Mutating a minibinder against a SUEL-type lectin domain

The surface this binder covers is a patch of strands, with adjoining loops and helical segments, on a SUEL-type lectin domain-containing protein from Poeciliinae. It is rich in arginine, and the 93-residue minibinder meets it with its second and third helices and the loop between them. All structures and binding outcomes here are computed, with no measured affinities behind them.

Target sequence: PERKHPTVACEGSVAQLRCDKGEVIHVTSATYGRSDQKTCIAGRPANQISNIHCSSSSDKVDHRCNGKRHCNIRASNSMFGDPCVGTYKYLEVDYICYGE

Starting binder: LSASNRRAIRRILRRTRRKLIAQGYGENAAQWLADTGFDVMDEEFFVDFLENNGFGDDVAAAKALFRILARGQPKLSLASTNRLLRKIGLPVQ

In silico complex, binder last:
């Protein structure tokens, strides 16, 4: 079956989606926020990772990346809005590559 | 770097400026480029990025422009964003 490509980008970094030649991206989910205390935690004080009920689903990754072979998206408040001020956030994207 | 490549690079730069201004990014192009992950693109990504955004489809010119912006490095950087902005005459960040 299709290979799933989970991608995580900590706030301020870039999620890089890439398919092999002849394939294109289909985004299966994209969320920006924080839903655990184990992802993107290096060097962060506890008050920036304690809110795990911080999430917004977004079709912006779908809209920008679907049908392309390559796509970069910055995990940023400017891109997705800020669902929880003061929490260090991350973008999680799941996508597959499929032949056109 | 041939004269035809220099002309083709200028066409890419002109189109990039025109399209960014037309899309409302004349004052915020730096933020738009940051949001697209411009500063971490390798050459293959950059060529595809130009084509996908309608900035240019001349592959040889795109590769030559990549080498200029990356200063010979394998990937673009934050400095590459400002180099592009200066070349197209939009505000740097």
């Amino acid at each position: 079956p299709e290979r799933k490509h989970p991608t995580v980008a900590c706030e301020g970094s870039v999620a890089q989606l890439r398919c092999d030649k002849g394939e294109v991206i289909h985004v299966t989910s994209a969320t920006y926020g924080r839903s655990d205390q184990k992802t993107c935690i290096a060097g962060r004080p506890a008050n920036q990772i304690s809110n795990i009920h911080c999430s917004s689903s977004s079709d912006k990754v779908d809209h920008r990346c679907n049908g392309k072979r390559h796509c970069n998206i910055r995990a940023s408040n400017s891109m997705f809005g800020d669902p929880c001020v003061g929490t260090y956030k991350y973008l999680e994207v799941d996508y597959i590559c499929y032949g056109e | 770097l041939s004269a035809s490549n220099r002309r083709a690079i200028r066409r890419i730069l002109r189109r990039t400026r025109r399209k960014l201004i037309a899309q409302g990014y004349g004052e915020n192009a730096a933020q738009w480029l940051a949001d697209t992950g411009f500063d971490v693109m390798d050459e293959e990504f950059f060529v595809d990025f130009l084509e996908n955004n309608g900035f240019g489809d001349d592959v040889a010119a795109a590769k030559a422009l990549f080498r200029i912006l990356a200063r010979g490095q394998p990937k673009l950087s934050l400095a590459s964003t400002n180099r592009l902005l200066r070349k197209i005459g939009l505000p740097v960040q």

In helix 2 of the binder, Q31 and D35 hydrogen bond to target S78, while A34 and D35 make backbone hydrogen bonds with target R74. In the loop, G37 bonds to target N72, D39 and D42 pair with target R74 and R18, and V40 rests on target V14. Helix 3 contributes E44, F45 and N52. Each trial is compared with the parent sequence, meaning the best design so far.

Trial 1 combines D35->Q and F45->Y, and the takeaway is that predicted binding deteriorates. In the parent, D35 touches target R74, S78 and M79, and F45 lies against target R18, H70, C71 and N72. The variant cannot be placed reliably on the target, so its contacts are unknown and neither mutation can be singled out.

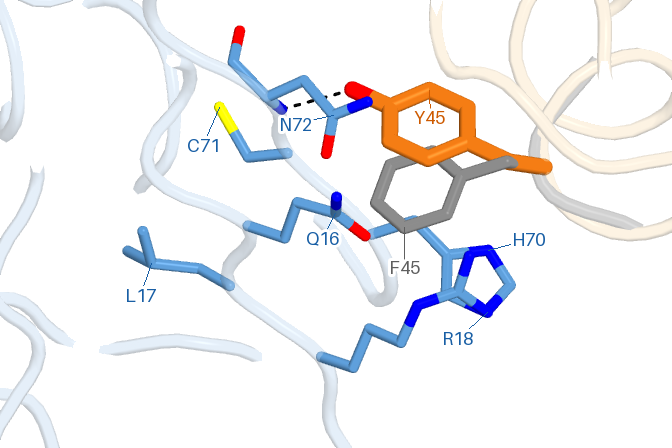
Binder F45->Y near target R18, H70 and N72, with the old side chain gray, the new one orange and target residues blue. In every panel, a dashed line is a polar contact in that particular model; the text counts only contacts that most of the models share.

Trial 2 carries F45->V, and the binder is predicted to improve on the parent sequence. The smaller helix 3 side chain keeps only target H70 as a partner. Binder D48 now also reaches H70, while E44 loses target R69 and H70. Less bulk may let the helix settle differently. V45 is carried forward.

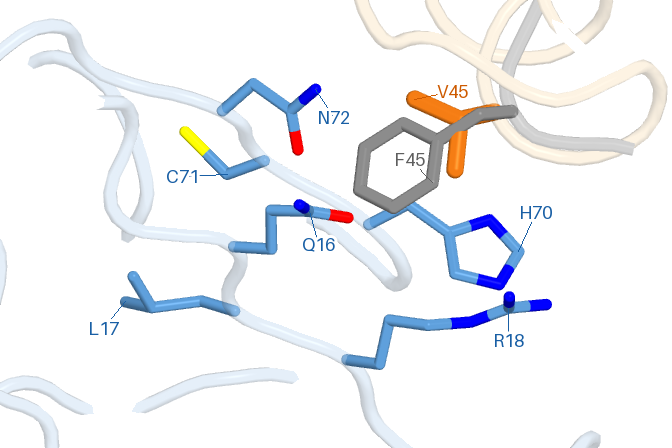
Binder F45->V beside target R18, H70, C71 and N72.

Trial 3 makes T36->V in helix 2, and the modelled hold on the target is tighter. A methyl replaces a hydroxyl, but both residues lean on target R64, so the local contact leaves the gain unexplained. Binder E44 recovers its salt bridge to target R69 and its contact with H70, which may contribute. V36 stays.

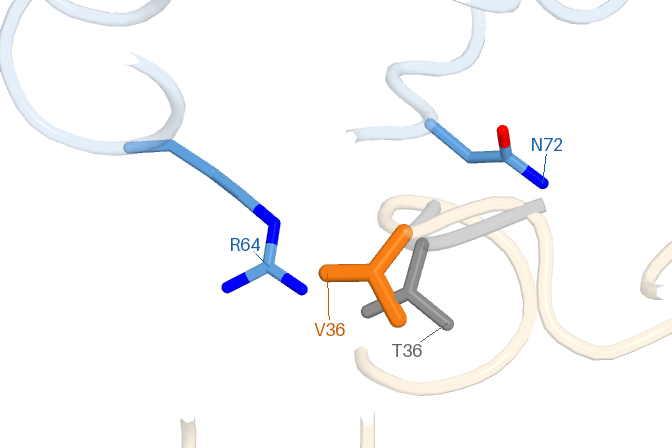
Binder T36->V with target R64 and N72.

In trial 4, the Y25->H plus N53->D variant is predicted to perform far better than the parent. Loop position 25 has no lasting target contact before or after. Position 53, in helix 3, goes from having no steady partner to a salt bridge with target R64. That charge pair is the likelier cause, though this trial cannot separate the two mutations. Both are kept.

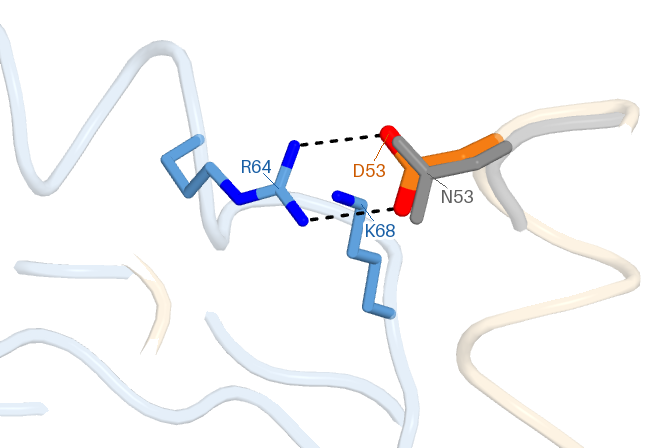
Binder N53->D with target R64 and K68.

Trial 5 pairs E44->D with D48->L in helix 3, and computed binding deteriorates. The shorter D44 loses target R69 and H70. L48 still touches H70 but cannot make the hydrogen bond that D48 makes to it in the parent. Either loss could matter, and the pair is dropped.

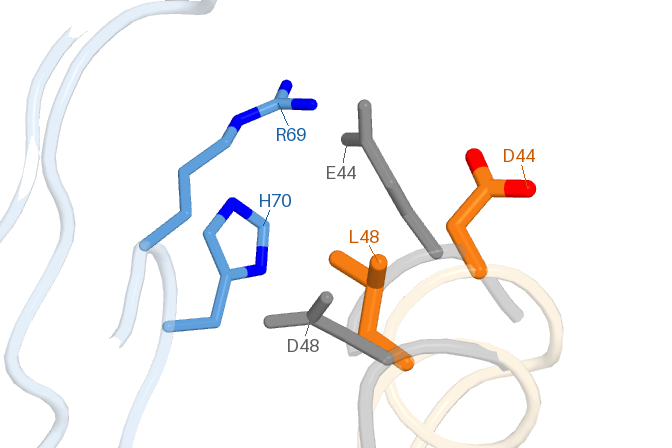
Binder D48->L and E44->D with target R69 and H70.

With V36->I in trial 6, the binder is essentially unchanged in predicted binding. Isoleucine sits against target R64 as valine does, and its extra carbon finds no new partner. The parent keeps valine.

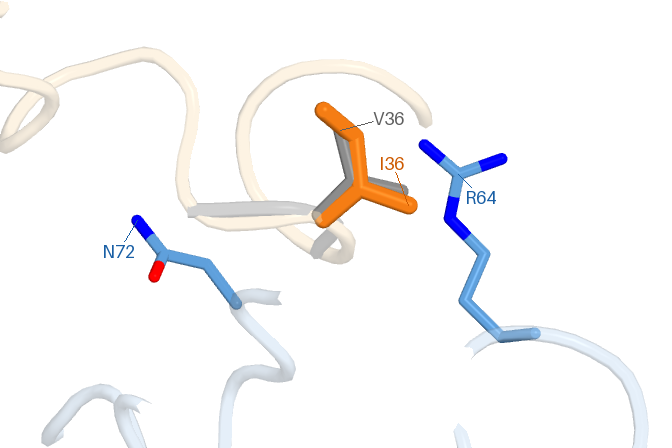
Binder V36->I with target R64 and N72.

Trial 7 makes N52->L in helix 3, and the expected hold is looser. Both side chains contact target K68, and binder D48 even gains a salt bridge to target R69. The contacts do not explain the loss, though a polar amide may suit the lysine's surroundings better. N52 stays.

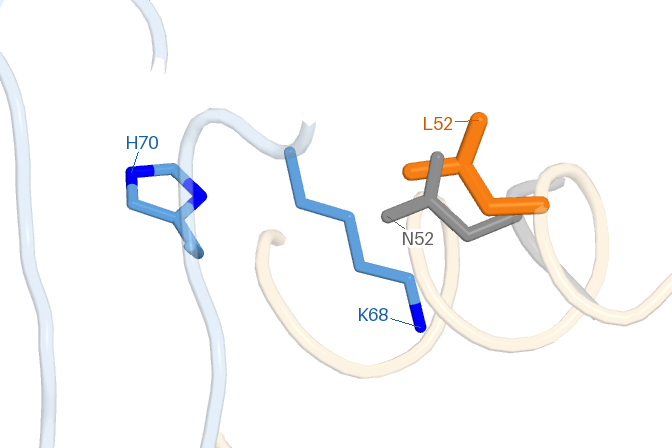
Binder N52->L with target K68 and H70.

In trial 8, the F49->Q variant is predicted to perform far worse than the parent. Either residue only grazes target R64, so direct contact hardly accounts for such a drop. The ring may instead support helix 3 within the binder's own fold. F49 is retained.

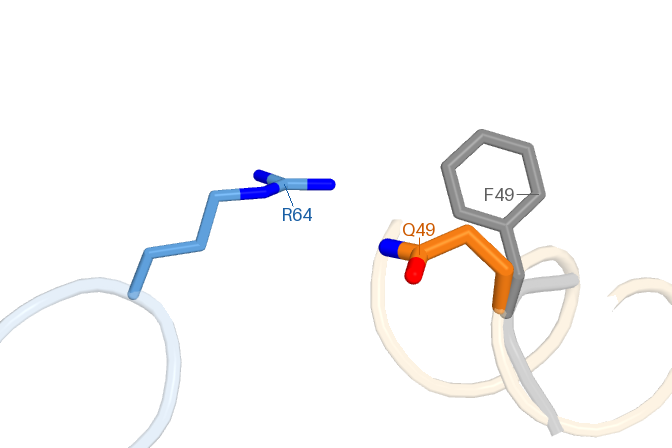
Binder F49->Q with target R64.

For trial 9, D53->A, the takeaway is that predicted binding deteriorates sharply. Alanine gives up the salt bridge to target R64, and binder Q31 also loses its packing against target S78. Since H25 is still present, this isolates position 53 and supports the charge pair as the source of the gain in trial 4. D53 stays.

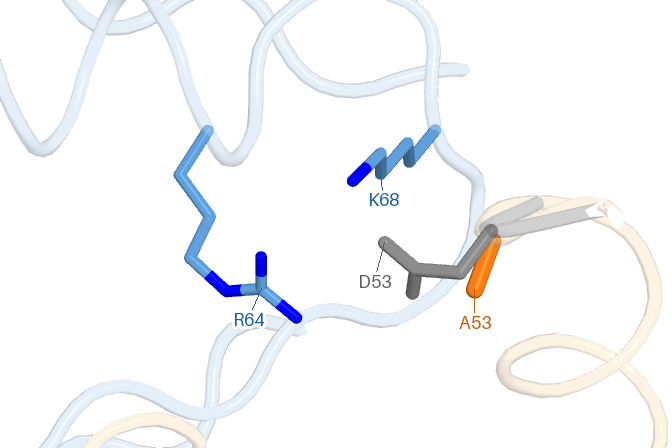
Binder D53->A with target R64 and K68.

Carrying D39->W and E44->H in trial 10, the binder is severely impaired in modelled binding. In the loop, tryptophan trades the salt bridge with target R74 for packing against V14 and R74. H44 loses the bridge to target R69 and only brushes H70. Removing two acids from this basic patch plausibly explains the drop, but their shares are unknown. Neither mutation is kept.

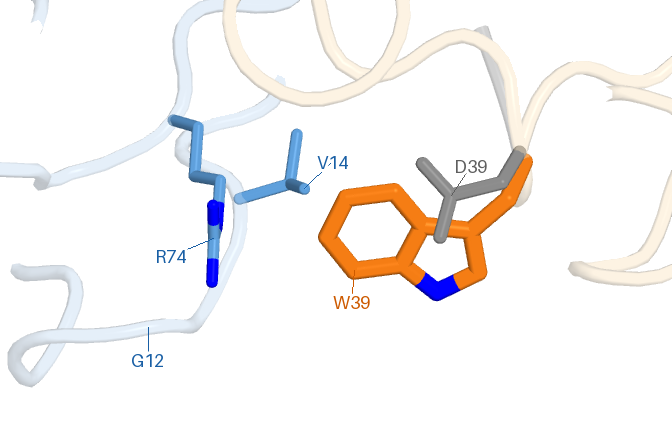
Binder D39->W with target G12, V14 and R74.

Trial 11 brings A34->R and V40->H, and the predicted hold loosens. Position 34 keeps its backbone bond to target R74, and position 40 still meets target V14. The new arginine may repel R74, or histidine may suit the nonpolar V14 poorly, but the contacts cannot decide. The parent stands.

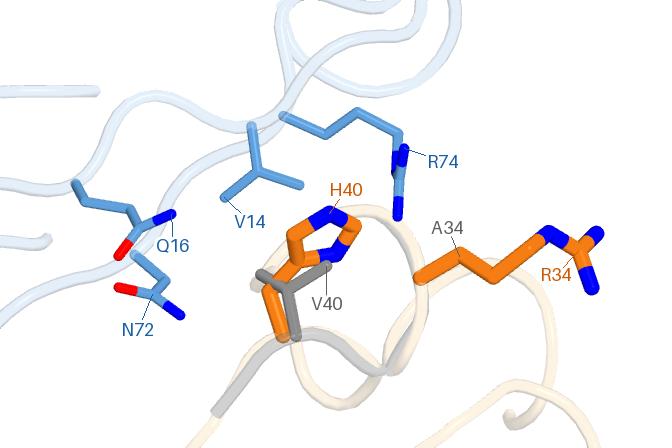
Binder V40->H and A34->R with target V14, Q16, N72 and R74.

In trial 12, the D48->Q variant is computed to perform worse than the parent. Glutamine stays against target H70 but loses the hydrogen bond, and binder E44 forms one to H70 instead. That apparently does not replace what the short acid provides, so D48 remains.

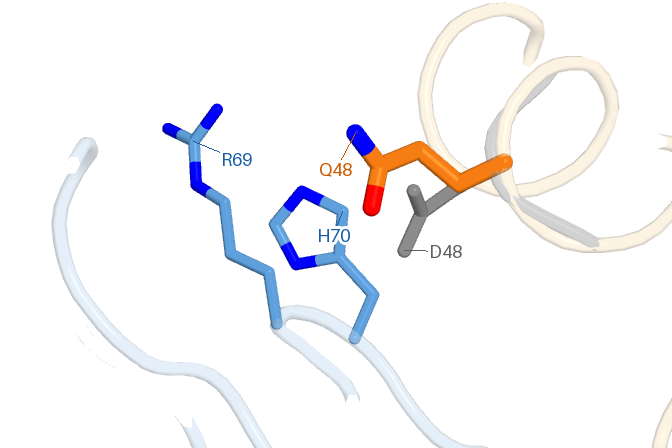
Binder D48->Q with target R69 and H70.

Trial 13 is A34->W, and predicted binding holds steady. The backbone bond to target R74 persists, and the ring adds packing against target R74 and S76. More contact brings no clear benefit here, so alanine stays.

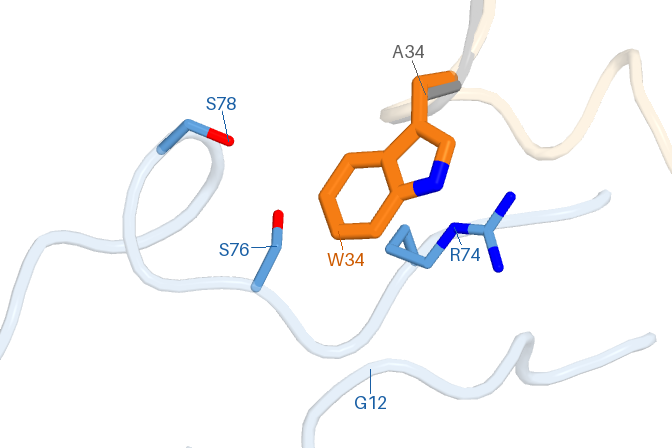
Binder A34->W with target R74, S76 and S78.

With E44->D alone in trial 14, the binder is about unchanged in expected binding. Aspartate loses the bridge to target R69 and scarcely reaches H70, so that bridge looks dispensable. This points to D48->L as the likelier problem in trial 5. The parent keeps E44.

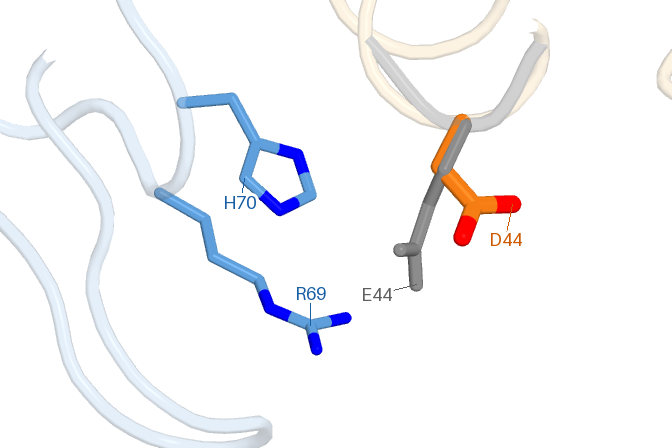
Binder E44->D with target R69 and H70.

Trial 15 makes V36->N, and the modelled hold is neither tighter nor looser. Asparagine keeps the packing against target R64 and adds a hydrogen bond to it. Valine's advantage over threonine therefore does not mean the site must be nonpolar. V36 remains.

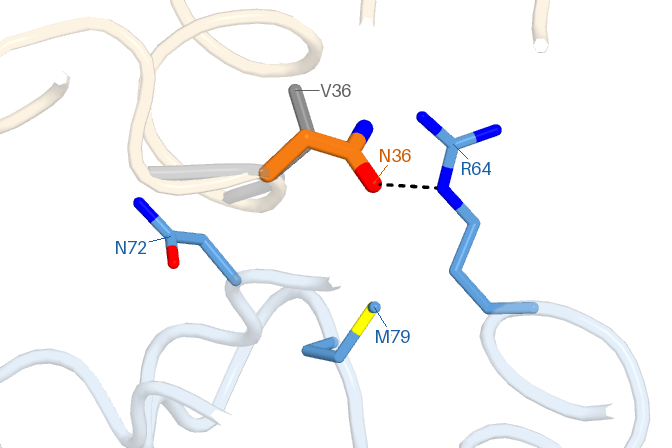
Binder V36->N with target R64, N72 and M79.

In trial 16, the E27->K variant is predicted to perform on par with the parent. This loop position has no persistent target contact with either charge, suggesting that where the acids sit matters more than net charge. The mutation is not kept.

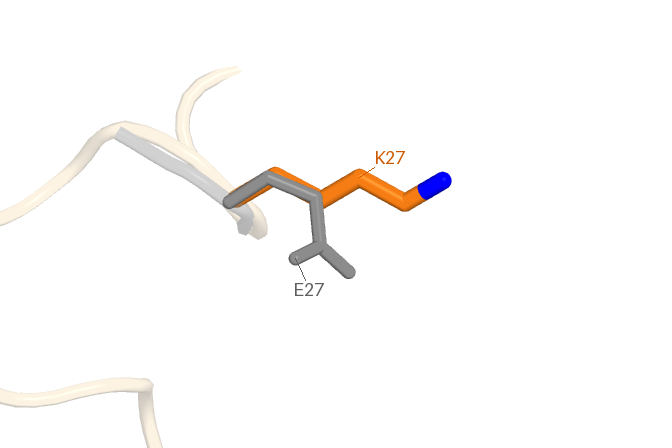
Binder E27->K, with no target residue close enough to be drawn.

Trial 17 combines A34->D and V36->T, and predicted binding deteriorates. D34 keeps the backbone bond to target R74 and adds packing and a salt bridge there, while T36 still rests on target R64. The return to threonine undoes trial 3 and may be responsible, but D34 is never tested alone. Both are dropped.

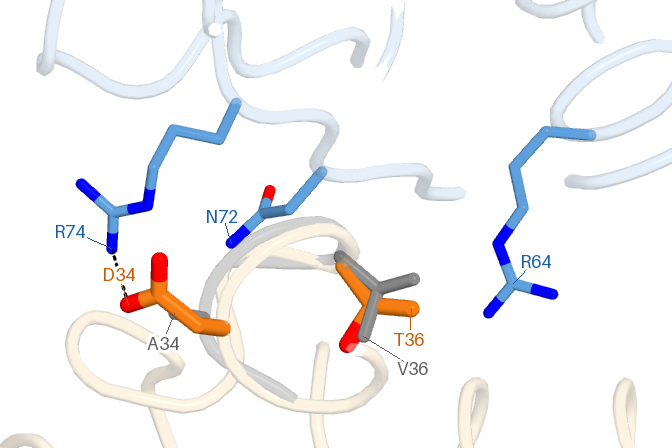
Binder V36->T and A34->D with target R64, N72 and R74.

The best design overall comes from trial 4. It carries Y25->H, T36->V, F45->V and N53->D, has a confidently modelled interface, and is predicted to bind far better than the start.

Final binder: LSASNRRAIRRILRRTRRKLIAQGHGENAAQWLADVGFDVMDEEVFVDFLENDGFGDDVAAAKALFRILARGQPKLSLASTNRLLRKIGLPVQ

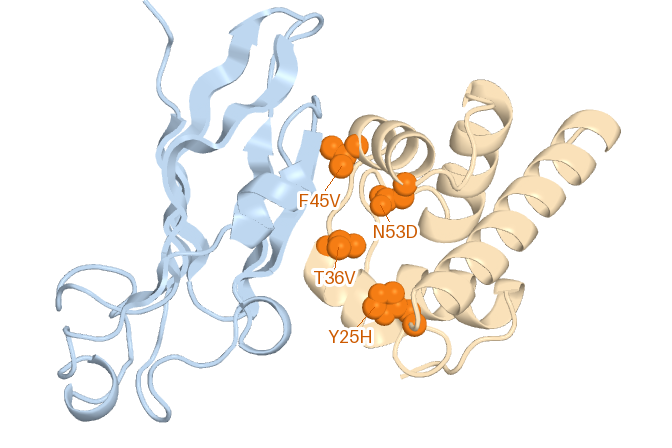
The final complex, with the target pale blue, the binder pale orange and side chains that differ from the start as orange spheres.

For this target, the predictions favor well-placed acids. The clearest case is binder D53 against target R64, followed by D48 against target H70. D39 against target R74 probably belongs with them, although it is only changed as part of a pair. Binder Q31, A34, D35 and G37 supply hydrogen bonds along target N72, R74, S76 and S78, and V40 covers target V14.

On the binder, the predictions also favor valine over phenylalanine at 45, phenylalanine at 49, asparagine at 52, and valine, isoleucine or asparagine over threonine at 36. Position 34 tolerates tryptophan, 44 a shorter acid and 27 a charge reversal. They argue against removing the acids at 48 and 53, replacing F49 just because it makes little target contact, or assuming that an added contact means a better binder.